# Nanobody substitutions against the death-on-curing protein

The target is the death-on-curing protein from Pseudomonadota: MPRDYLTVADVLGMHIVLMQRYGGAGGVRDPGALEAALFRPQTGYYADIIAEAAALLESLAINHPFVDGNKRIAFAAADVFLRINGWCLKRPSMVIHKEMLQLFETGTFDIAHIEPWLREFAMTQE

The starting nanobody, numbered sequentially along its chain, is: EVQLVESGGGLVQAGGSLRLSCVASGIISSNNYMAWYRQPPGNERDWVATIYGDIKGYADSVKGRFTVSRDNAKNTLYLQMNSLEPEDTATYYCWDANRSIWGQGTLVTVSS

Predicted structure:
């Protein structure tokens, strides 16, 4: 089944909502970095949707395409990407967010650690 | 193919005002995420202001001095720049995120 990938417009709409909710500047620091992050899962390099979600999550968080909220949008985008393709994350969002921040704090926020982490709780929807 | 053309740049004294326009050759609407950027001489392109529907955002360096707006009937994005400072000297670009297109830029020079 063909994958539904997030567009720049999708992510920008999500980011504005997140900044209204949590605070922060609503600008895109680097549009090219945003486009690159959204394209990375579409390269055909990644074995399955979990690997694609991990690449998306890593790229949005690390490329810093936004002025503020890069970690929050990275998680939200990966979560939405999985859901529109028939998957869900079976772990409370606050727990996932704390675990994501721990990956940053320990210097292990890269696809090699993110992908197995997501596999622990990503499941197909029924 | 849609193009964006900026205008309204020029030389202005510190404390002055300018209004930049970005005219699109196609339809833009409240669903278009539009933004202004500026590139100071010898520097990276920086975000200035964003408009999406009724939501507007500004870089800290321009808050209270710059206002972004849109006239959908004219397919035009505006940037009103007041209380200009020499640090505002840059080429100003508009960006349509939905179409992933940029204008060619308009130069603003602010002298002391």
């Amino acid at each position: 089944m063909p994958r539904d990938y997030l567009t720049v417009a999708d992510v920008l709409g999500m980011h504005i909502v997140l900044m209204q909710r949590y605070g922060g500047a609503g600008g895109v620091r680097d549009p090219g970095a945003l486009e690159a992050a959204l394209f990375r899962p579409q390269t055909g390099y990644y074995a399955d949707i979990i690997a694609e979600a991990a690449a998306l999550l890593e790229s949005l968080a690390i490329n810093h395409p936004f002025v503020d909220g890069n970690k929050r949008i990275a998680f939200a985008a990966a979560d939405v990407f999985l859901r529109i393709n028939g998957w869900c994350l079976k772990r409370p969002s606050m727990v996932i967010h704390k675990e994501m921040l721990q990956l940053f704090e320990t210097g292990t926020f890269d696809i090699a650690h993110i992908e197995p982490w997501l596999r622990e709780f990503a499941m197909t929807q029924e | 193919e849609v193009q964006l053309v900026e205008s309204g740049g020029g030389l202005v004294q510190a404390g002055g005002s300018l209004r930049l326009s970005c005219v699109a050759s196609g339809i833009i609407s409240s669903n278009n995420y539009m933004a202004w950027y500026r590139q100071p001489p010898g520097n990276e392109r920086d975000w200035v202001a964003t408009i999406y529907g009724d939501i507007k955002g500004y870089a800290d360096s321009v808050k209270g001095r710059f206002t972004v707006s849109r006239d959908n009937a004219k397919n035009t994005l505006y940037l009103q720049m007041n209380s200009l400072e020499p640090e505002d000297t840059a080429t100003y670009y508009c960006w349509d995120a939905n179409r992933s297109i940029w204008g060619q830029g308009t130069l603003v020079t602010v002298s002391s």

All structures and binding effects here are computed, not measured, and may be mistaken.

## W95G and N98R

The starting nanobody serves as the reference. In its CDR3, Trp95 rests against target Leu12, Val28 and Pro31, while Asn98 grazes target Ala9. With W95G and N98R together, the predicted effect is strongly negative. No reliable bound structure emerges. Losing a large hydrophobic ring is a plausible cause, although the arginine may contribute.

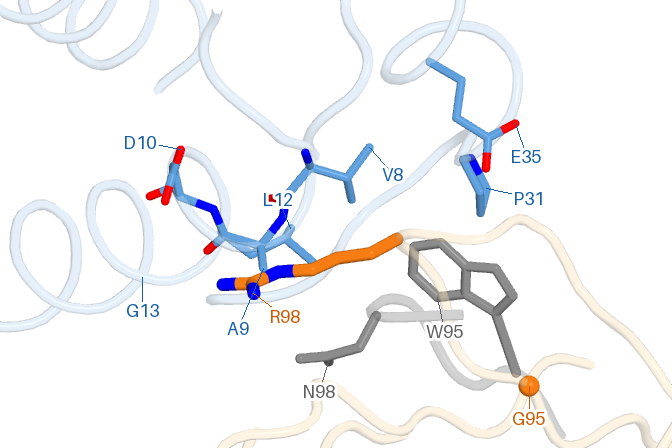
W95G and N98R overlaid on the reference pose near target Ala9, Leu12 and Pro31, with old side chains gray, new ones orange and target residues blue. Throughout, dashed lines are the polar contacts of just the one model drawn; the description keeps to bonds found in a majority of the models.

## Y33E, Y52N and S100G

Tyr33 in CDR1 contacts target Leu12, Ile16 and Val28 and hydrogen-bonds to the backbone of target Gly26. Tyr52 in CDR2 lies against target Gly13 and Ile16, and Ser100 in CDR3 hydrogen-bonds to target Glu35. Replacing all three has a strongly negative predicted effect, leaving the placement uncertain. Charged and polar groups probably suit the nonpolar patch poorly, but no single substitution can be blamed.

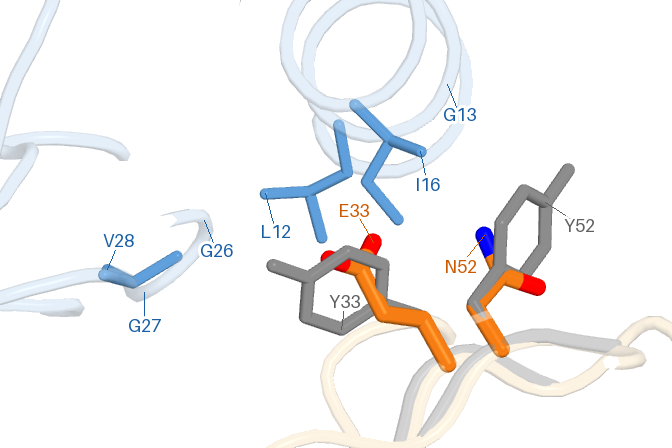
Y33E and Y52N overlaid on the reference pose near target Leu12, Gly13 and Ile16.

## G57S

Gly57 in CDR2 has no consistent contact with the target. The predicted effect of serine here is positive, and this mutant becomes the reference. Ser57 meets target Gly26 and hydrogen-bonds to its backbone. A glycine-rich loop leaves its backbone accessible, which likely suits a small hydroxyl-bearing partner.

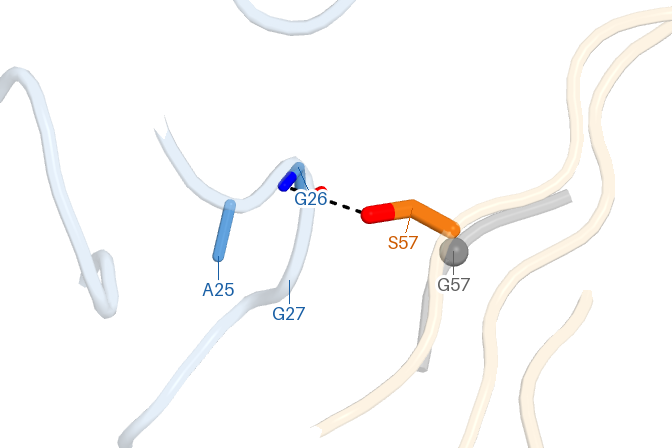
G57S beside target Ala25, Gly26 and Gly27.

## W95N

In the new reference, Trp95 covers target Val28 and Pro31. Substituting asparagine alone gives a strongly negative predicted effect. The complex cannot be modelled with confidence, presumably because a short polar amide cannot cover these nonpolar side chains.

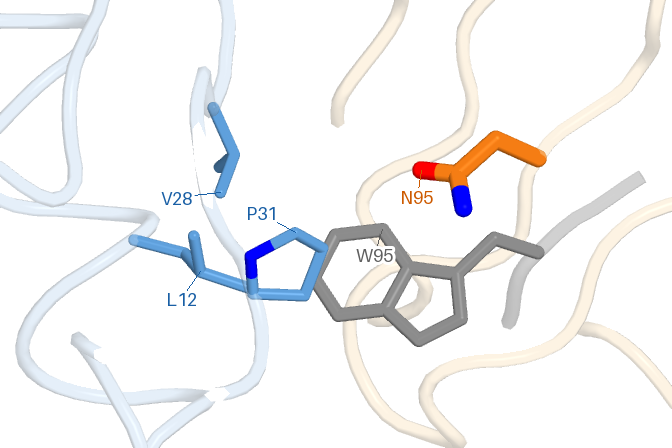
W95N near target Leu12, Val28 and Pro31.

## Y33F, A97G and N98L

This mutant removes the hydroxyl from Tyr33, the residue bonded to target Gly26. It also alters CDR3 residues Ala97, which brushes target Val8 and Leu12, and Asn98, which brushes target Ala9. The predicted effect is strongly negative. With no dependable structure and three simultaneous substitutions, the cause remains open.

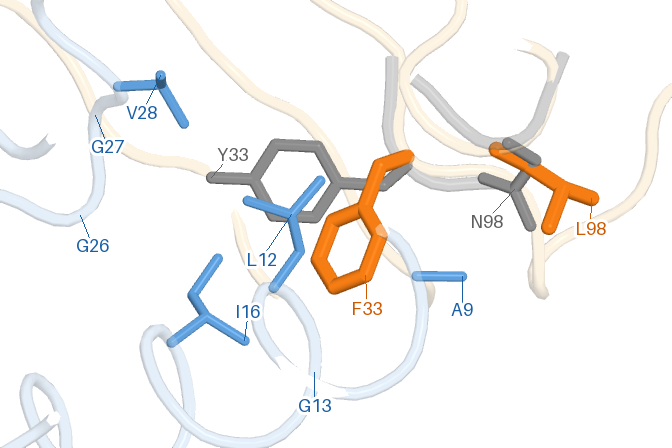
Y33F and N98L overlaid on the reference pose near target Ala9, Leu12 and Gly26.

## W95F

Phenylalanine keeps an aromatic ring where Trp95 meets target Val28 and Pro31. Its predicted effect is strongly negative, and no convincing binding arrangement appears. Aromatic character alone seems insufficient, so the breadth of tryptophan's double ring probably matters.

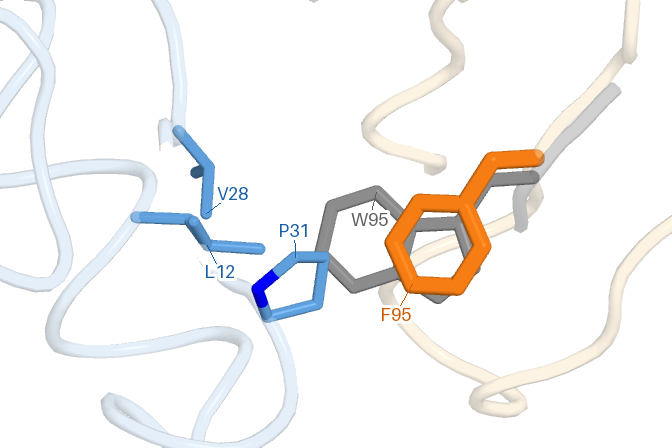
W95F near target Leu12, Val28 and Pro31.

## Y33G and S57T

Y33G deletes the side chain that contacts target Leu12, Ile16, Val28 and Gly26, while S57T adds a methyl group to the serine bonded to target Gly26. The predicted effect is positive, making this the reference.

Gly33 only skims target Leu12, and Thr57 lightly touches target Gly26 and Gly27 without the hydrogen bond. Nanobody Tyr52 gains target Leu12 and Trp95 gains target Val8, while framework Trp47 loses target Ala25 and Val67. These shifts do not clearly explain the improvement, but Tyr33 is evidently dispensable in this setting.

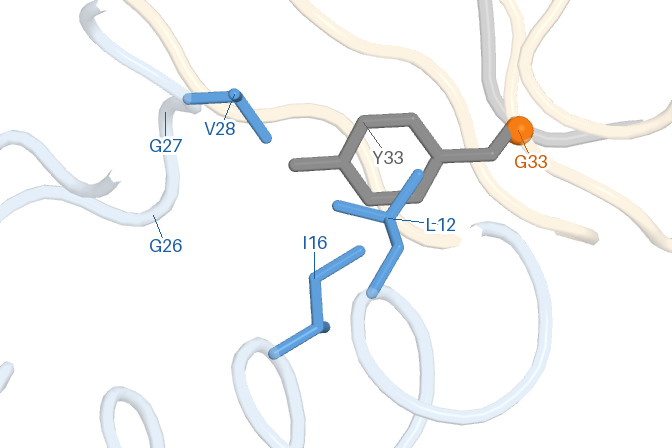
Y33G near target Leu12, Ile16, Gly26 and Val28.

## T50I and T57I

Both CDR2 threonines make glancing contacts, Thr50 with target Ile16 and Gly27, and Thr57 with target Gly26 and Gly27. Changing both to isoleucine is strongly negative in its predicted effect. No trustworthy complex results. Bulkier groups without hydroxyls may fit poorly against the loop backbone, though either substitution could be responsible.

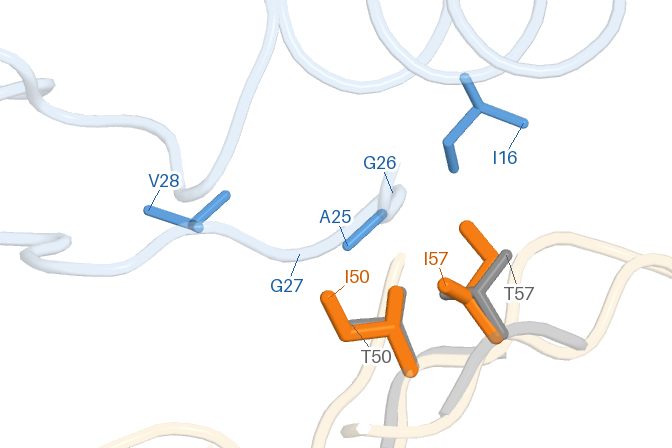
T50I and T57I overlaid on the reference pose near target Ile16, Gly26 and Gly27.

## Y52F and S100T

Tyr52 now lies across target Leu12, Gly13 and Ile16, and Ser100 touches and hydrogen-bonds to target Glu35. The predicted effect of the pair is neutral, so the reference stands. Phe52 keeps the same partners, suggesting that the ring matters more than the hydroxyl. Thr100 contacts target Val8 and Glu35 but lacks the hydrogen bond.

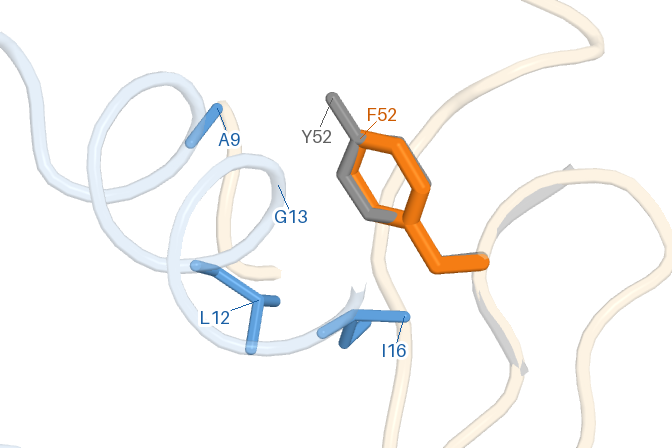
Y52F beside target Leu12, Gly13 and Ile16.

## S100H

Histidine replaces Ser100, the hydrogen-bond partner of target Glu35. The predicted effect is negative. His100 keeps a bond to that glutamate and also reaches target Pro31, so its contacts do not account for the decline. Touching more of the target is no guarantee of improvement.

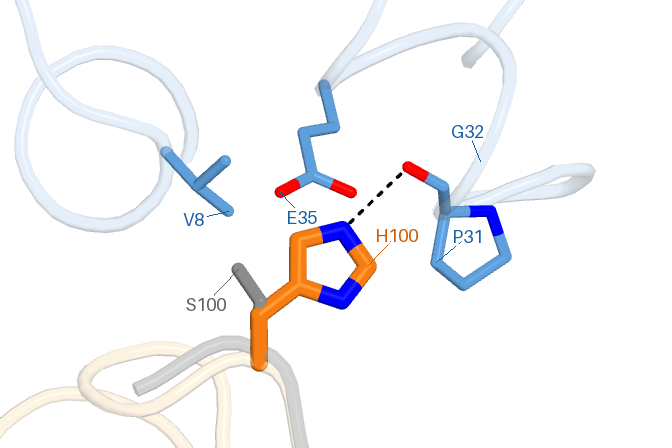
S100H near target Pro31 and Glu35.

## G33Y, A97G and S100T

Gly33 grazes target Leu12, Ala97 grazes target Val8, Ala9 and Leu12, and Ser100 bonds to target Glu35. Together, the three substitutions have a positive predicted effect and are carried forward as the reference.

Tyr33 recovers target Leu12, Ile16 and Val28, along with its bond to target Gly26. Gly97 keeps the light contacts, and Thr100 trades target Glu35 for Val8. Elsewhere, Trp47 regains target Val67, Asn98 settles against target Ala9, Trp95 exchanges target Val8 for Leu12, and Tyr52 releases target Leu12. The restored ring may help, but the credit belongs to the combination.

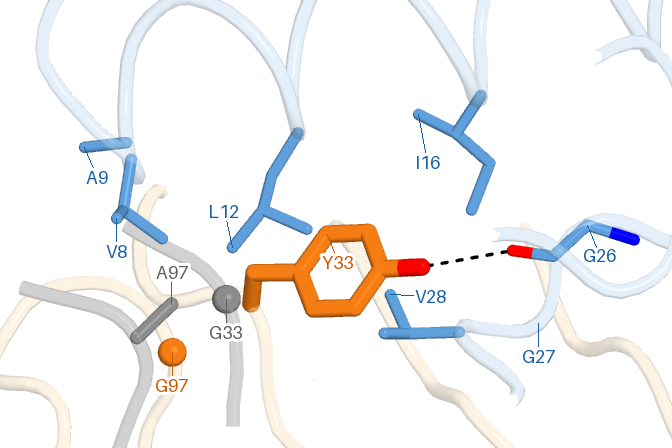
G33Y and A97G near target Val8, Leu12, Ile16 and Gly26.

## G97L

Gly97 sits in light contact with the target helix at Val8, Ala9 and Leu12. For leucine, the predicted effect is strongly negative. The nanobody has no well-defined placement. Since alanine and glycine are both accommodated, the likely problem is too little room for a larger side chain.

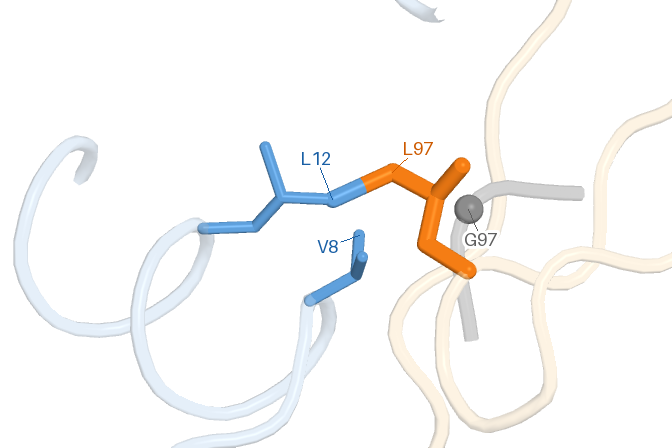
G97L near target Val8 and Leu12.

## I55L and G97I

Ile55 in CDR2 leans on target Ile16 and Gln20, while Gly97 skims target Val8, Ala9 and Leu12. This double mutant has a strongly negative predicted effect and yields no reliable structure. Crowding at position 97 would agree with G97L, leaving the effect of I55L unknown.

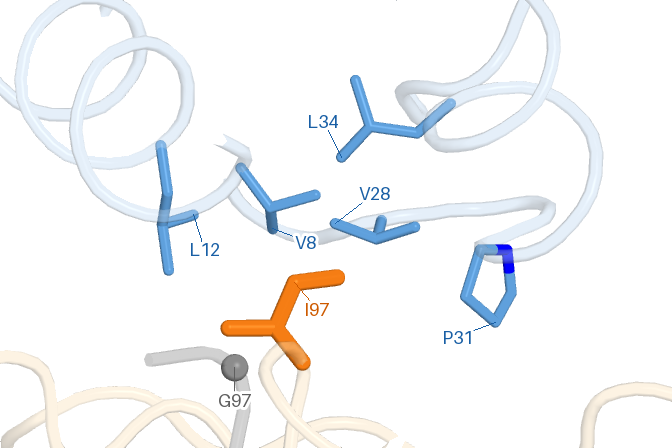
G97I near target Val8, Leu12 and Val28.

## W95F with Thr57, Gly97 and Thr100

In the current reference, Trp95 spans target Leu12, Val28 and Pro31. The predicted effect of phenylalanine is again strongly negative. This time the model shows Phe95 retaining only target Pro31, while Thr57 gains a bond to the backbone of target Gly26. The smaller ring apparently cannot bridge the patch, and the extra bond does not compensate.

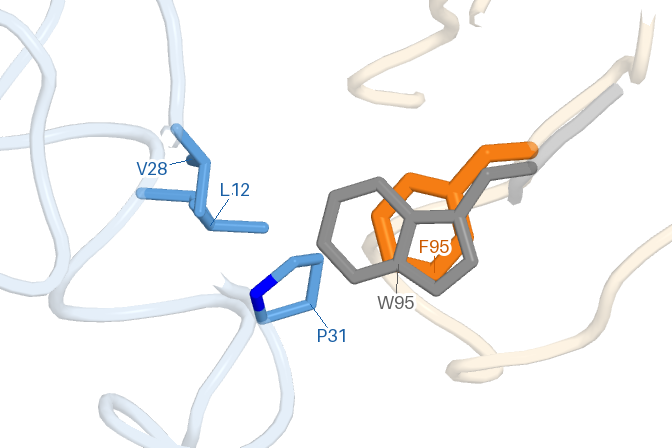
W95F beside target Leu12, Val28 and Pro31.

## I55A

Alanine shortens the Ile55 side chain that meets target Ile16 and Gln20. Here the predicted effect is negative. Ala55 makes no lasting contact, Trp95 loses target Leu12, and Asn98 loses target Ala9. Isoleucine's reach probably helps seat the nanobody along the helix.

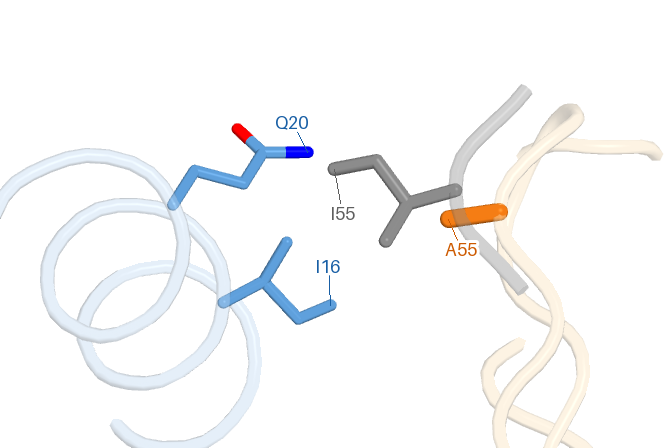
I55A near target Ile16 and Gln20.

## Y33F and G97W

Tyr33 loses its hydroxyl while bonded to target Gly26, and tryptophan replaces Gly97 beside target Val8, Ala9 and Leu12. The predicted effect is strongly negative, with no credible bound arrangement. Bulk at position 97 could suffice to explain this, so the mutant does not establish a need for the hydroxyl.

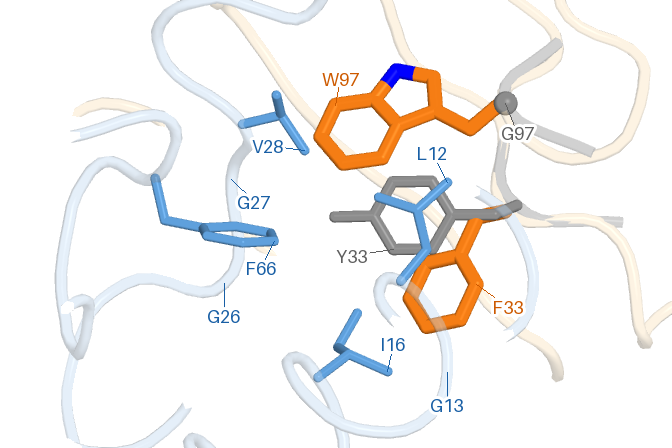
Y33F and G97W overlaid on the reference pose near target Leu12, Gly26 and Val28.

## Y52D

Tyr52 lies on the target helix at Gly13 and Ile16. Aspartate produces a strongly negative predicted effect, and the binding position becomes uncertain. Glycine leaves a flat spot on a helix that a ring can cover, whereas a short carboxylate would probably lose packing and bring charge against a nonpolar surface.

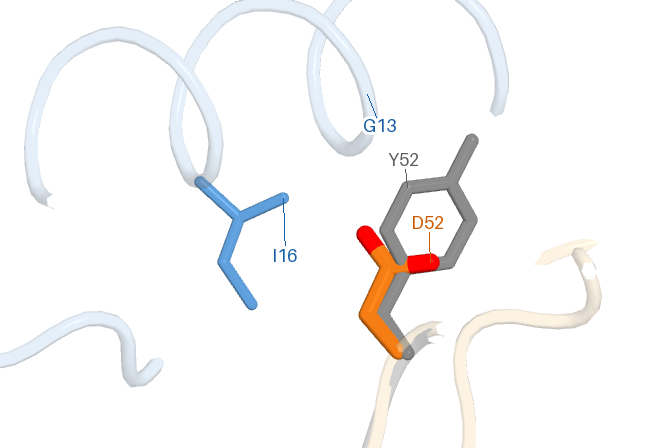
Y52D overlaid on the reference pose near target Gly13 and Ile16.

## T100G

Thr100 contacts target Val8. Removing its side chain has a neutral predicted effect, and the reference is retained. Gly100 has no steady partner, framework Tyr37 loses target Pro31, and Asn98 loses target Ala9, while Thr57 gains a bond to target Gly26. The side chain at position 100 appears to contribute little.

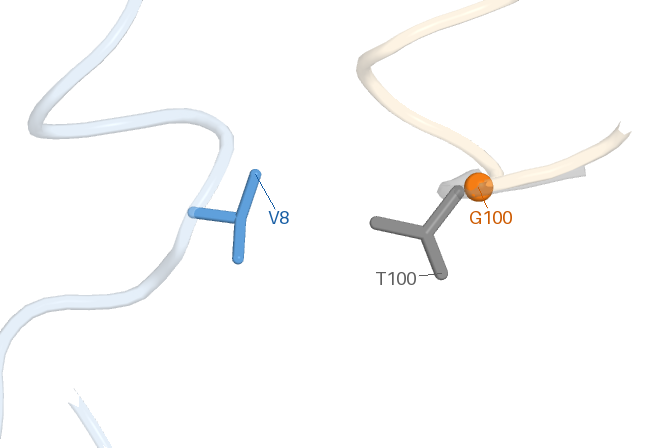
T100G near target Val8.

## What this target wants from a binder

The best design is the reference established by G33Y, A97G and S100T: EVQLVESGGGLVQAGGSLRLSCVASGIISSNNYMAWYRQPPGNERDWVATIYGDIKTYADSVKGRFTVSRDNAKNTLYLQMNSLEPEDTATYYCWDGNRTIWGQGTLVTVSS

It differs from the start by G57T, A97G and S100T. The overall predicted effect is strongly positive, and its interface is modelled with confidence.

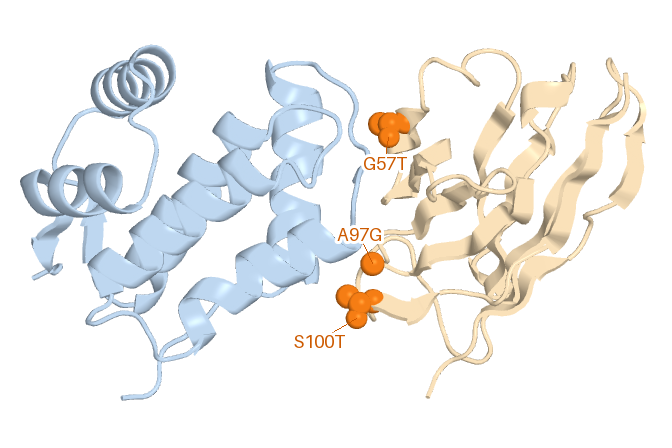
The final complex, with the target pale blue, the nanobody pale orange and side chains that differ from the start as orange spheres.

The predictions favor broad nonpolar side chains over the target's hydrophobic surface. Nanobody position 95 needs tryptophan across target Leu12, Val28 and Pro31, since even phenylalanine falls short. Position 52 suits an aromatic ring over target Gly13 and Ile16, and position 55 does better with isoleucine than alanine. Tyr33 contacts both the helix and the loop, although one improved mutant does without it.

Along the target's glycine-rich loop, the predictions favor serine or threonine at nanobody position 57. The framework also contributes, though it is never varied: Tyr37 bonds to the backbone of target Val28, Trp47 contacts target Ala25, Gly27 and Val67, and Tyr37 and Trp102 meet target Pro31.

Position 97 is best kept as glycine or alanine, and position 100 accepts serine, threonine or glycine. The predictions argue against shrinking Trp95 or Ile55, placing aspartate at 52, adding bulk at 97, or using histidine at 100.